# Reshaping a nanobody interface against a Dermabacter WXG100 protein

The target was a WXG100 family type VII secretion target from Dermabacter: MMKGMDPGSVETMAGELESLAVSLRDTGSNAVNMVQSLEWAGEDRENFLAQLGTLAHAGDDNAARLGLLAENARGQVAEQRAASSAG

The starting binder was this nanobody: EVQLVESGGGLVQAGGSLRLSCAASGRTDSIYAVGWFRQAPGKERTFVARIRWSDGSTYYADSVKGRFTISRDNAKNTVYLQMNSLKPEDTAIYYCAAGQLISGLLLYAYWGQGTQVTVSS

The two are predicted to dock like this:
Amino acid sequence: MMKGMDPGSVETMAGELESLAVSLRDTGSNAVNMVQSLEWAGEDRENFLAQLGTLAHAGDDNAARLGLLAENARGQVAEQRAASSAG
Amino acid sequence: EVQLVESGGGLVQAGGSLRLSCAASGRTDSIYAVGWFRQAPGKERTFVARIRWSDGSTYYADSVKGRFTISRDNAKNTVYLQMNSLKPEDTAIYYCAAGQLISGLLLYAYWGQGTQVTVSS
Repeated sequence: MMKGMDPGSVETMAGELESLAVSLRDTGSNAVNMVQSLEWAGEDRENFLAQLGTLAHAGDDNAARLGLLAENARGQVAEQRAASSAG
Repeated sequence: EVQLVESGGGLVQAGGSLRLSCAASGRTDSIYAVGWFRQAPGKERTFVARIRWSDGSTYYADSVKGRFTISRDNAKNTVYLQMNSLKPEDTAIYYCAAGQLISGLLLYAYWGQGTQVTVSS
């Protein structure tokens, strides 16, 4: 239970977390598209792709974690609503 | 996800040879290329060689061209780096990385833990 917050505020927060997750993935996709449009070859390109790959992977992991936080928050609200209704 | 495990590192005298292995497991059907990178103490990790999965084409850093050979064994999902004529400057931790196509761009998203290569003079 998220104490000190009303259920509506928790739902708004969960929505914002999901929106942030989408934005992280969109930003990663935009960066990839920009690099793909460059005329670039050589060892420096391979080094950049290594660094970008690590960052893109971390970004996807963080987006997934934000989604899980949103889901957990919503689950706690649903539990609170069910408990209040049973009473 | 792809798991990568490097092996074959060690201590060798200058002029000697080592063969590194990179065993891939997991979603290996998603691999577009495998590359080797290396990181010397206090330096950035830098490109060494890569091999493309579809056609076996290779690309090498200038510093290793003619001395190192990258190859793969499709039956074992394993990529090798044969390192000949080793120099003290080749001393580094060697990492293999699996590249996937993301929106048509090769990105090295999955990495092994690294294997130490030390070349003594």

All structures and binding outcomes here came from computational prediction, and none was measured. Numbering is sequential along each chain and follows no antibody scheme.

The site was mostly helical. Target Glu43 and Glu46 formed an acidic patch that met the nanobody's framework and CDR2. CDR3 also reached target Glu46 and covered a largely nonpolar stretch including target Val32, Leu49, Ala50, Leu52 and Gly53, with target His57 farther along.

Each variant was made by mutating the template, meaning the best nanobody so far.

## 1. Arg50Phe

Arg50 in CDR2 formed a salt bridge with target Glu46. With phenylalanine there, the nanobody was expected to be a weaker binder, and the template was kept. No reliable pose emerged, but an uncharged ring was probably a poorer neighbour for the acidic patch than a positive side chain.

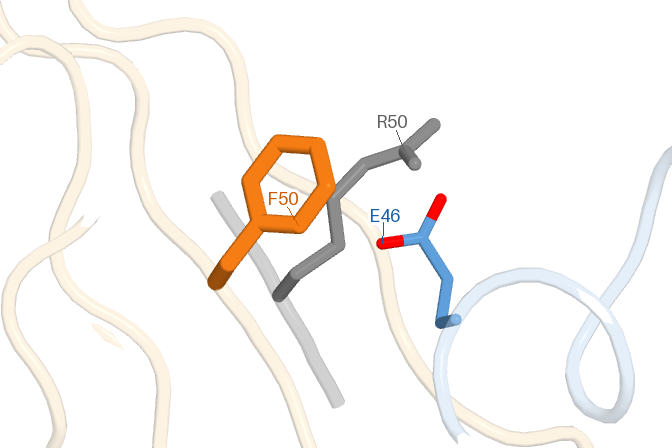
Arg50Phe is shown beside target Glu46, with the old side chain gray, the new one orange and the target residue blue. Here and below, any dashes link polar atoms that lie close in one sampled model; the text follows the consensus of the predictions, so the two can differ.

## 2. Gly104Asp + Tyr110Asn

In CDR3, Gly104 grazed target Gln36, while Tyr110 rested against target His57. The pair was inferior by the score and was dropped. The variant could not be placed with confidence. Aspartate adds charge and restricts a backbone that glycine leaves flexible, but neither mutation could be blamed individually.

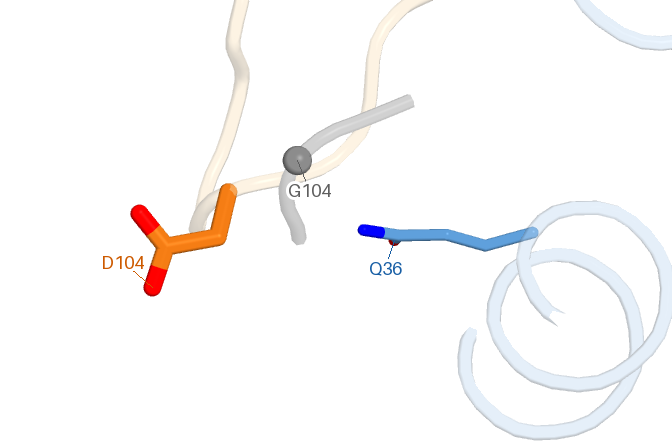
Gly104Asp appears near target Gln36, with the variant laid onto the template's pose.

## 3. Leu107Phe + Tyr110Asn

Leu107 in CDR3 lay against target Leu52 and Gly53. It was enlarged while Tyr110, beside target His57, again became asparagine. A weaker binder was expected, so the template stood. The pose was uncertain. A rigid ring may have fitted poorly so close to the helix, although the second mutation clouded that reading.

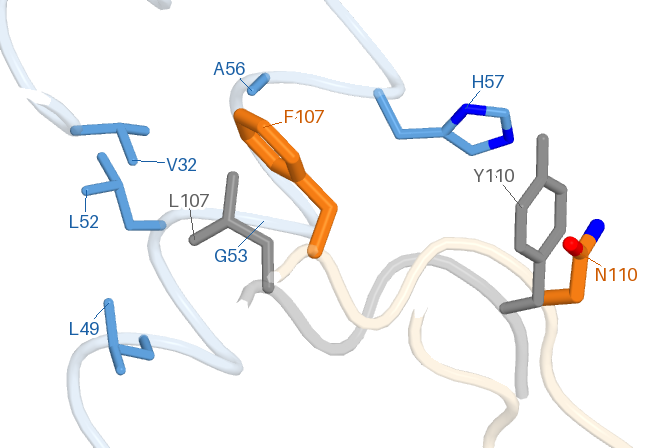
Leu107Phe + Tyr110Asn is shown with target Val32, Leu49, Leu52, Gly53, Ala56 and His57.

## 4. Tyr59Val + Tyr108Gln

Tyr59 in CDR2 touched target Gly42 and Glu46 and hydrogen-bonded to the backbone of target Glu43. Tyr108 in CDR3 hydrogen-bonded to target Glu46 and covered target Leu49 and Ala50.

Replacing both gave a variant inferior by the score, which was set aside. It had no dependable pose. Tyrosine offers a broad ring and a hydroxyl at once, and probably neither replacement could do both jobs.

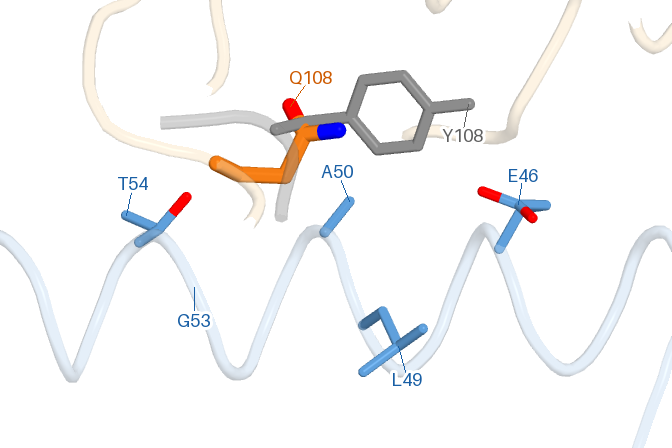
Tyr108Gln is shown with target Glu46, Leu49, Ala50, Gly53 and Thr54.

## 5. Leu107Trp

Leu107, the contact for target Leu52 and Gly53, was now mutated alone. The tryptophan variant was expected to be a weaker binder, and leucine stayed. Its contacts could not be established. Glycine leaves a shallow hollow on a helix, and the one at target Gly53 plausibly suited leucine better than a large aromatic ring.

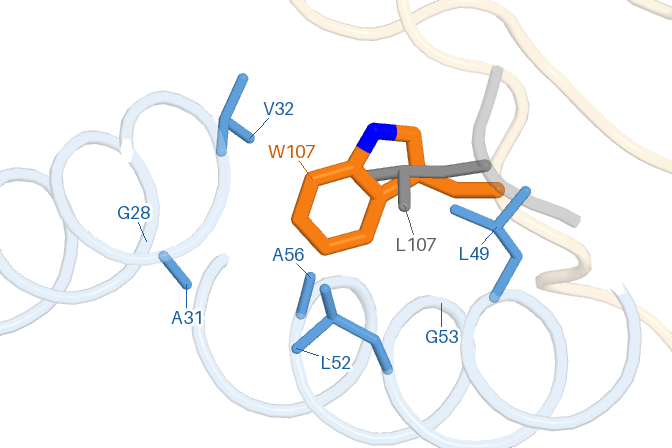
Leu107Trp is shown among target residues including Val32, Leu49, Leu52 and Gly53.

## 6. Ile102Thr + Ser103Ala

Both CDR3 residues made only glancing contact, Ile102 with target Val32 and Ser103 with target Val32, Asn33 and Gln36. The variant was comparable by the score and was not adopted. Thr102 settled against target Val32, while Ala103 remained as peripheral as serine. Apparently little depended on either original side chain.

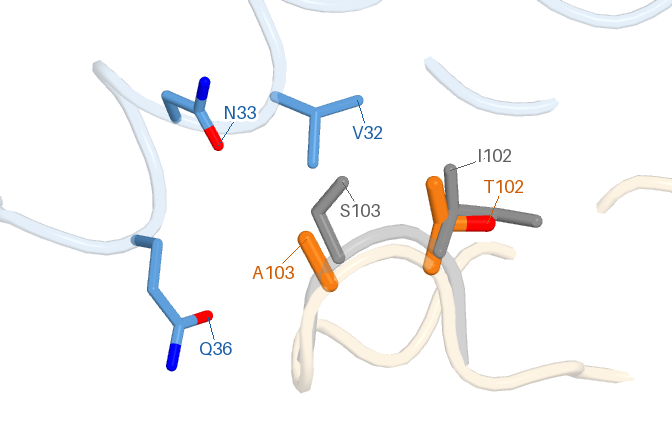
Ile102Thr + Ser103Ala is shown with target Val32, Asn33 and Gln36.

## 7. Leu106Phe + Tyr108Gln

Leu106 in CDR3 only brushed target Glu46 and Leu49, whereas Tyr108 hydrogen-bonded to the first and leaned on the second. This combination proved inferior by the score and was discarded. No trustworthy pose was found. Both variants carrying Tyr108Gln had now lost ground, which cast suspicion on it without isolating it.

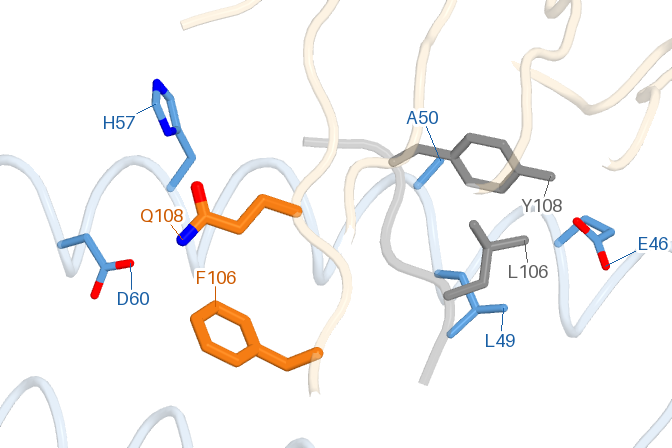
Leu106Phe + Tyr108Gln is laid onto the template's pose, with target residues including Glu46, Leu49 and Ala50.

## 8. Ile102Tyr + Leu106Tyr

Two loosely engaged residues became tyrosine: Ile102 near target Val32, and Leu106 near target Glu46 and Leu49. The result was expected to be a stronger binder and became the template.

Tyr102 lay against target Val32 and Ala56 and hydrogen-bonded to target Asp60. Tyr106 covered target Leu49 and hydrogen-bonded to target Glu46. Each thus matched its ring to a nonpolar surface and its hydroxyl to a carboxylate, a likely source of their joint benefit.

Elsewhere, nanobody Phe37 gained contact with target Glu46, and Tyr108 formed a backbone-to-backbone hydrogen bond with target Leu49. Nanobody Trp111 lost its hydrogen bond to target Thr54.

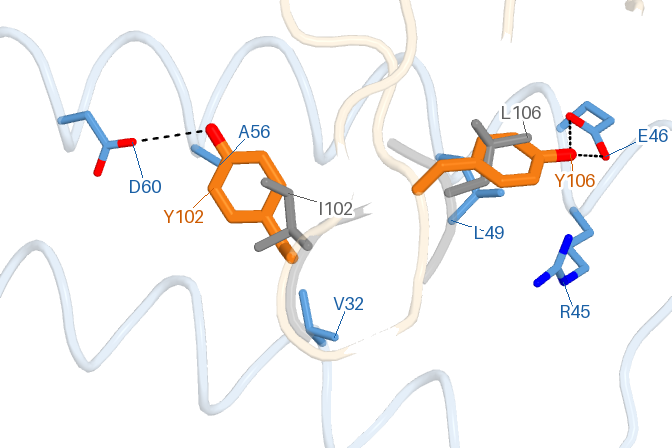
Ile102Tyr + Leu106Tyr is shown with target Val32, Arg45, Glu46, Leu49, Ala56 and Asp60.

## 9. Ser103Glu + Tyr110Ala

In the new template, Ser103 made a backbone hydrogen bond with target Gln36, and Tyr110 still met target His57. Predicted binding was about the same after both mutations, so neither was kept. Glu103 retained the backbone bond and added a hydrogen bond to target Ser29, while Ala110 had no lasting contact. Either these changes were minor or they cancelled out.

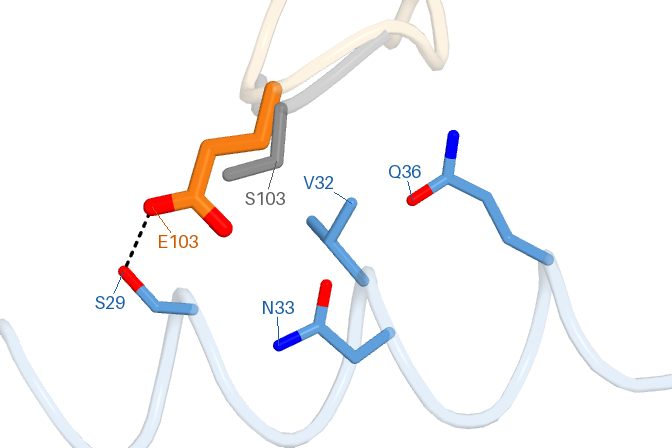
Ser103Glu is shown with target Ser29, Val32, Asn33 and Gln36.

## 10. Tyr108Phe + Tyr110Phe

This variant removed the hydroxyls from Tyr108, which hydrogen-bonded to target Glu46, and Tyr110, which lay against target His57. By the score it was inferior, leaving the template in place. The pose was unresolved, but with both rings preserved, at least one hydroxyl seemed to matter.

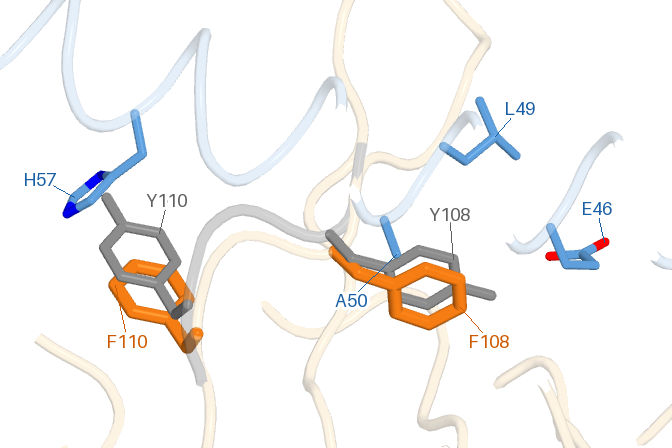
Tyr108Phe + Tyr110Phe is shown with target Glu46, Leu49, Ala50 and His57.

## 11. Tyr59Trp + Leu105Phe

Tyr59 sat against target Gly42 and Glu46, and Leu105 in CDR3 against target Val32, Val35, Gln36 and Leu49. Enlarging both was expected to give a weaker binder, and neither mutation was retained. Crowding at either position was possible, though there was no reliable structure to show it.

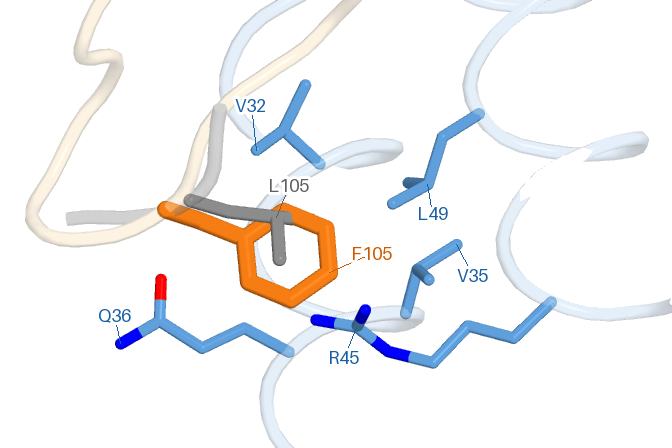
Leu105Phe is shown with target Val32, Val35, Gln36, Arg45 and Leu49.

## 12. Tyr108Phe

Here only Tyr108 lost its hydroxyl, its link to target Glu46, while keeping the ring that had covered target Leu49 and Ala50. The variant was far inferior by the score and was rejected. Although it could not be positioned confidently, so large a cost for one oxygen suggested that the hydrogen bond anchored the interface.

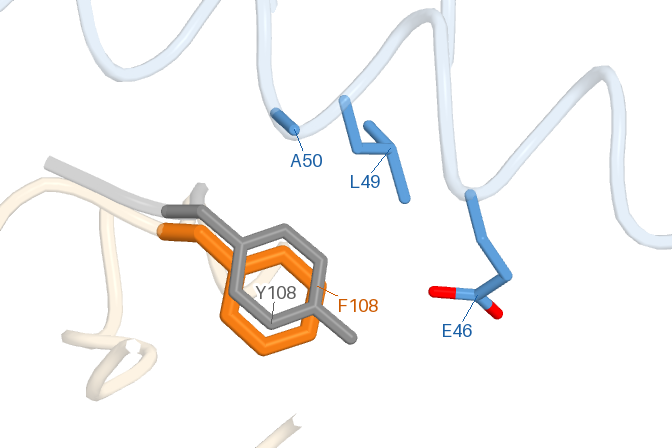
Tyr108Phe is shown with target Glu46, Leu49 and Ala50.

## 13. Leu105Arg + Leu107Gln

Both leucines touched target Val32 and Leu49, and Leu107 also reached target Leu52 and Gly53. With polar replacements, a much weaker binder was expected, and the template was unchanged. No convincing pose resulted. Charged and amide groups would probably give up water here without finding partners, though each mutation's share of the loss was unknown.

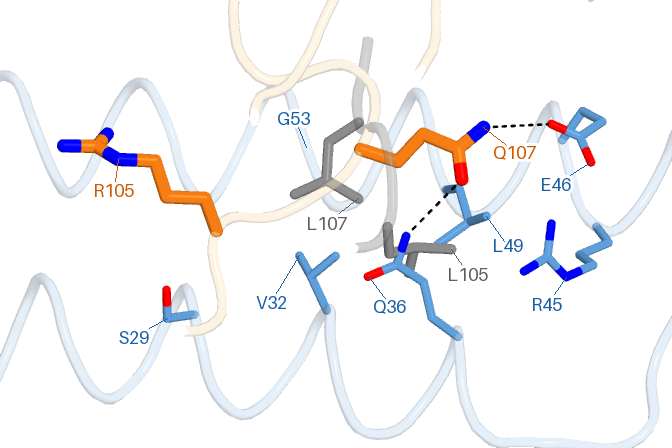
Leu105Arg + Leu107Gln is shown among target residues including Val32, Gln36, Leu49 and Gly53.

## 14. Tyr110Ser

Tyr110, resting on target His57, was shortened to serine with no accompanying mutation. The variant was roughly level by the score and was not carried forward. Ser110 made no persistent contact, while neighbouring Ala109 came against target Gly53. The ring at position 110 therefore looked dispensable, consistent with variant 9.

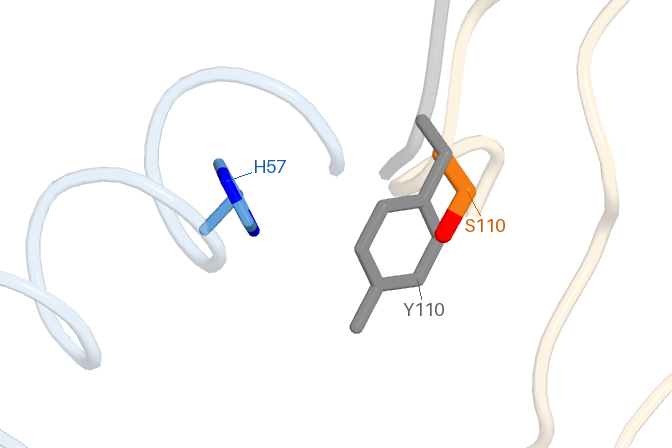
Tyr110Ser is shown with target His57.

## 15. Gln100Arg

Gln100 in CDR3 had no stable contact with the target. Arginine made the design superior by the score, and this variant became the template. Arg100 formed a salt bridge with target Asp60, its length and positive charge probably recruiting an idle position into the interface. Tyr102 also gained contact with target Gly28, while Ser103 lost its backbone bond to target Gln36.

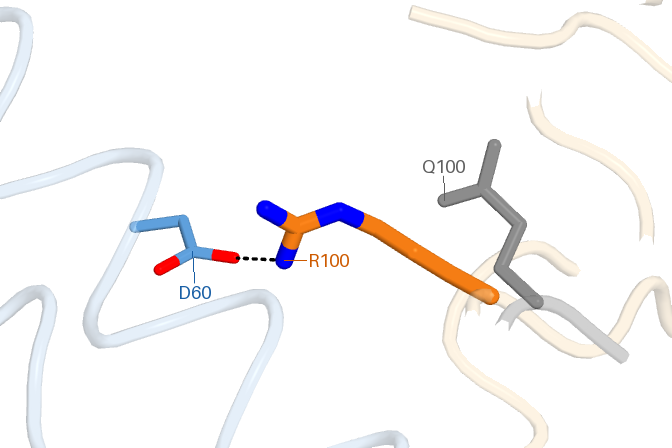
Gln100Arg is shown with target Asp60.

## 16. Leu105Gly + Ala109Tyr

Leu105 now lay against target Val32, Val35, Gln36 and Arg45, while Ala109 in CDR3 only skimmed target Gly53 and His57. The double mutant was expected to be a much stronger binder and took over as the template.

Tyr109 spread across target Ala56, His57 and Asp60 and hydrogen-bonded to that aspartate. Gly105 scarcely reached target Val32. Tyr102 lost its bond to target Asp60 but gained contact with target Ser29, Leu107 reached target Gly28, and Tyr110 left target His57.

The new tyrosine offered the most visible explanation, but glycine may also have let the loop settle differently. Neither mutation was tested alone.

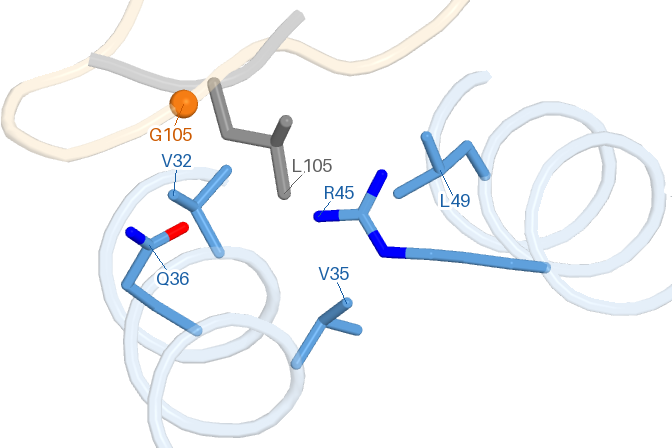
Leu105Gly is shown with target Val32, Val35, Gln36, Arg45 and Leu49.

## 17. Tyr102Trp + Tyr109Ser

Tyr102 touched target Gly28, Ser29 and Val32, and Tyr109 engaged target Ala56, His57 and Asp60. Mutating both left the design far inferior by the score, so the tyrosines stayed.

Trp102 kept its predecessor's contacts and added target Ala56, but Ser109 merely grazed target Gly53 and His57. Nanobody Arg50 regained a salt bridge to target Glu46, and Tyr110 returned to target His57, while Tyr59 and Leu107 each lost some packing. Removing Tyr109 was the likelier cause of the decline, though tryptophan may have contributed.

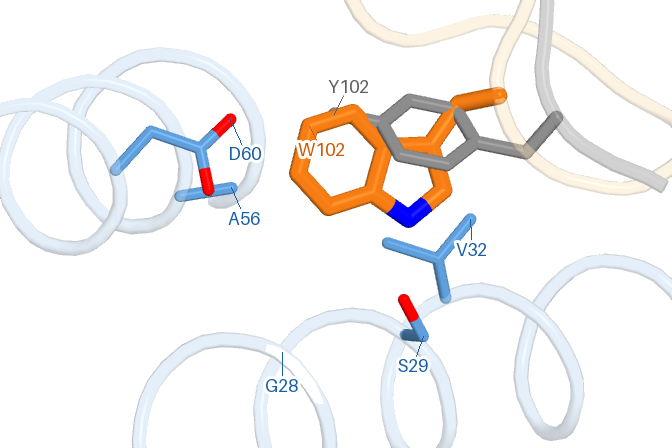
Tyr102Trp is shown with target Gly28, Ser29, Val32, Ala56 and Asp60.

## 18. Tyr102His

Tyr102, lying over target Gly28, Ser29 and Val32, was exchanged for a smaller, more polar ring. The variant was expected to be a weaker binder and was not kept. His102 hydrogen-bonded to target Ser29 and still met target Val32, but no longer covered target Gly28. The added bond apparently did not make up for tyrosine's broader surface.

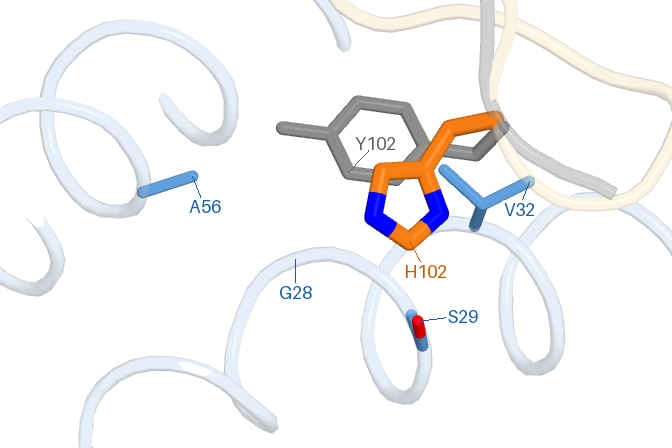
Tyr102His is shown with target Gly28, Ser29, Val32 and Ala56.

## The resulting design

The best design was variant 16, carrying Gln100Arg + Ile102Tyr + Leu105Gly + Leu106Tyr + Ala109Tyr: EVQLVESGGGLVQAGGSLRLSCAASGRTDSIYAVGWFRQAPGKERTFVARIRWSDGSTYYADSVKGRFTISRDNAKNTVYLQMNSLKPEDTAIYYCAAGRLYSGGYLYYYWGQGTQVTVSS

It was expected to be a much stronger binder than the starting nanobody, and its interface was predicted with confidence.

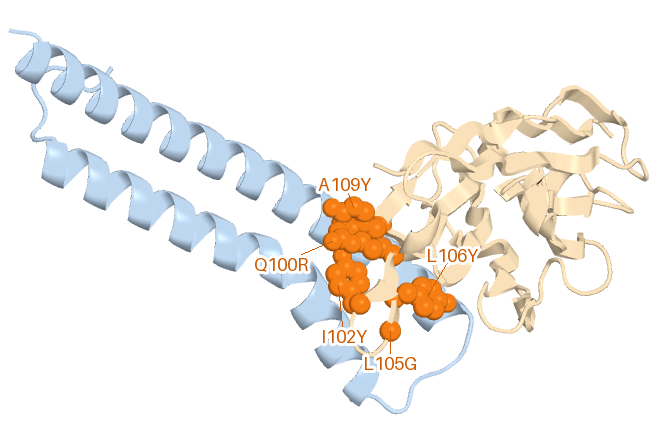
The whole final complex is shown with the target pale blue, the binder pale orange and the side chains that differ from the start as orange spheres.

## What this target wants from a binder

The predictions favored a CDR3 that covered the nonpolar helical surface and bonded to the acids at either end. At target Glu46, they favored nanobody Tyr106 and Tyr108, with the strongest evidence for the hydroxyl of Tyr108. At target Asp60, they favored a positive Arg100 and another tyrosine at 109, the latter together with glycine at 105.

On the nonpolar surface, the preferred nanobody residues were a medium-sized aliphatic Leu107 and a broad aromatic Tyr102. Framework Phe37, Phe47 and Trp111 and CDR2 Tyr59 supplied further packing. Nanobody positions 103 and 110 tolerated several replacements.

The predictions argued against phenylalanine at nanobody position 50 or 108, histidine at 102 and tryptophan at 107. Paired mutations also cautioned, less directly, against replacing Tyr59 or putting long polar side chains at 105 and 107. Every predicted gain included giving a barely engaged position a side chain able to reach a target carboxylate.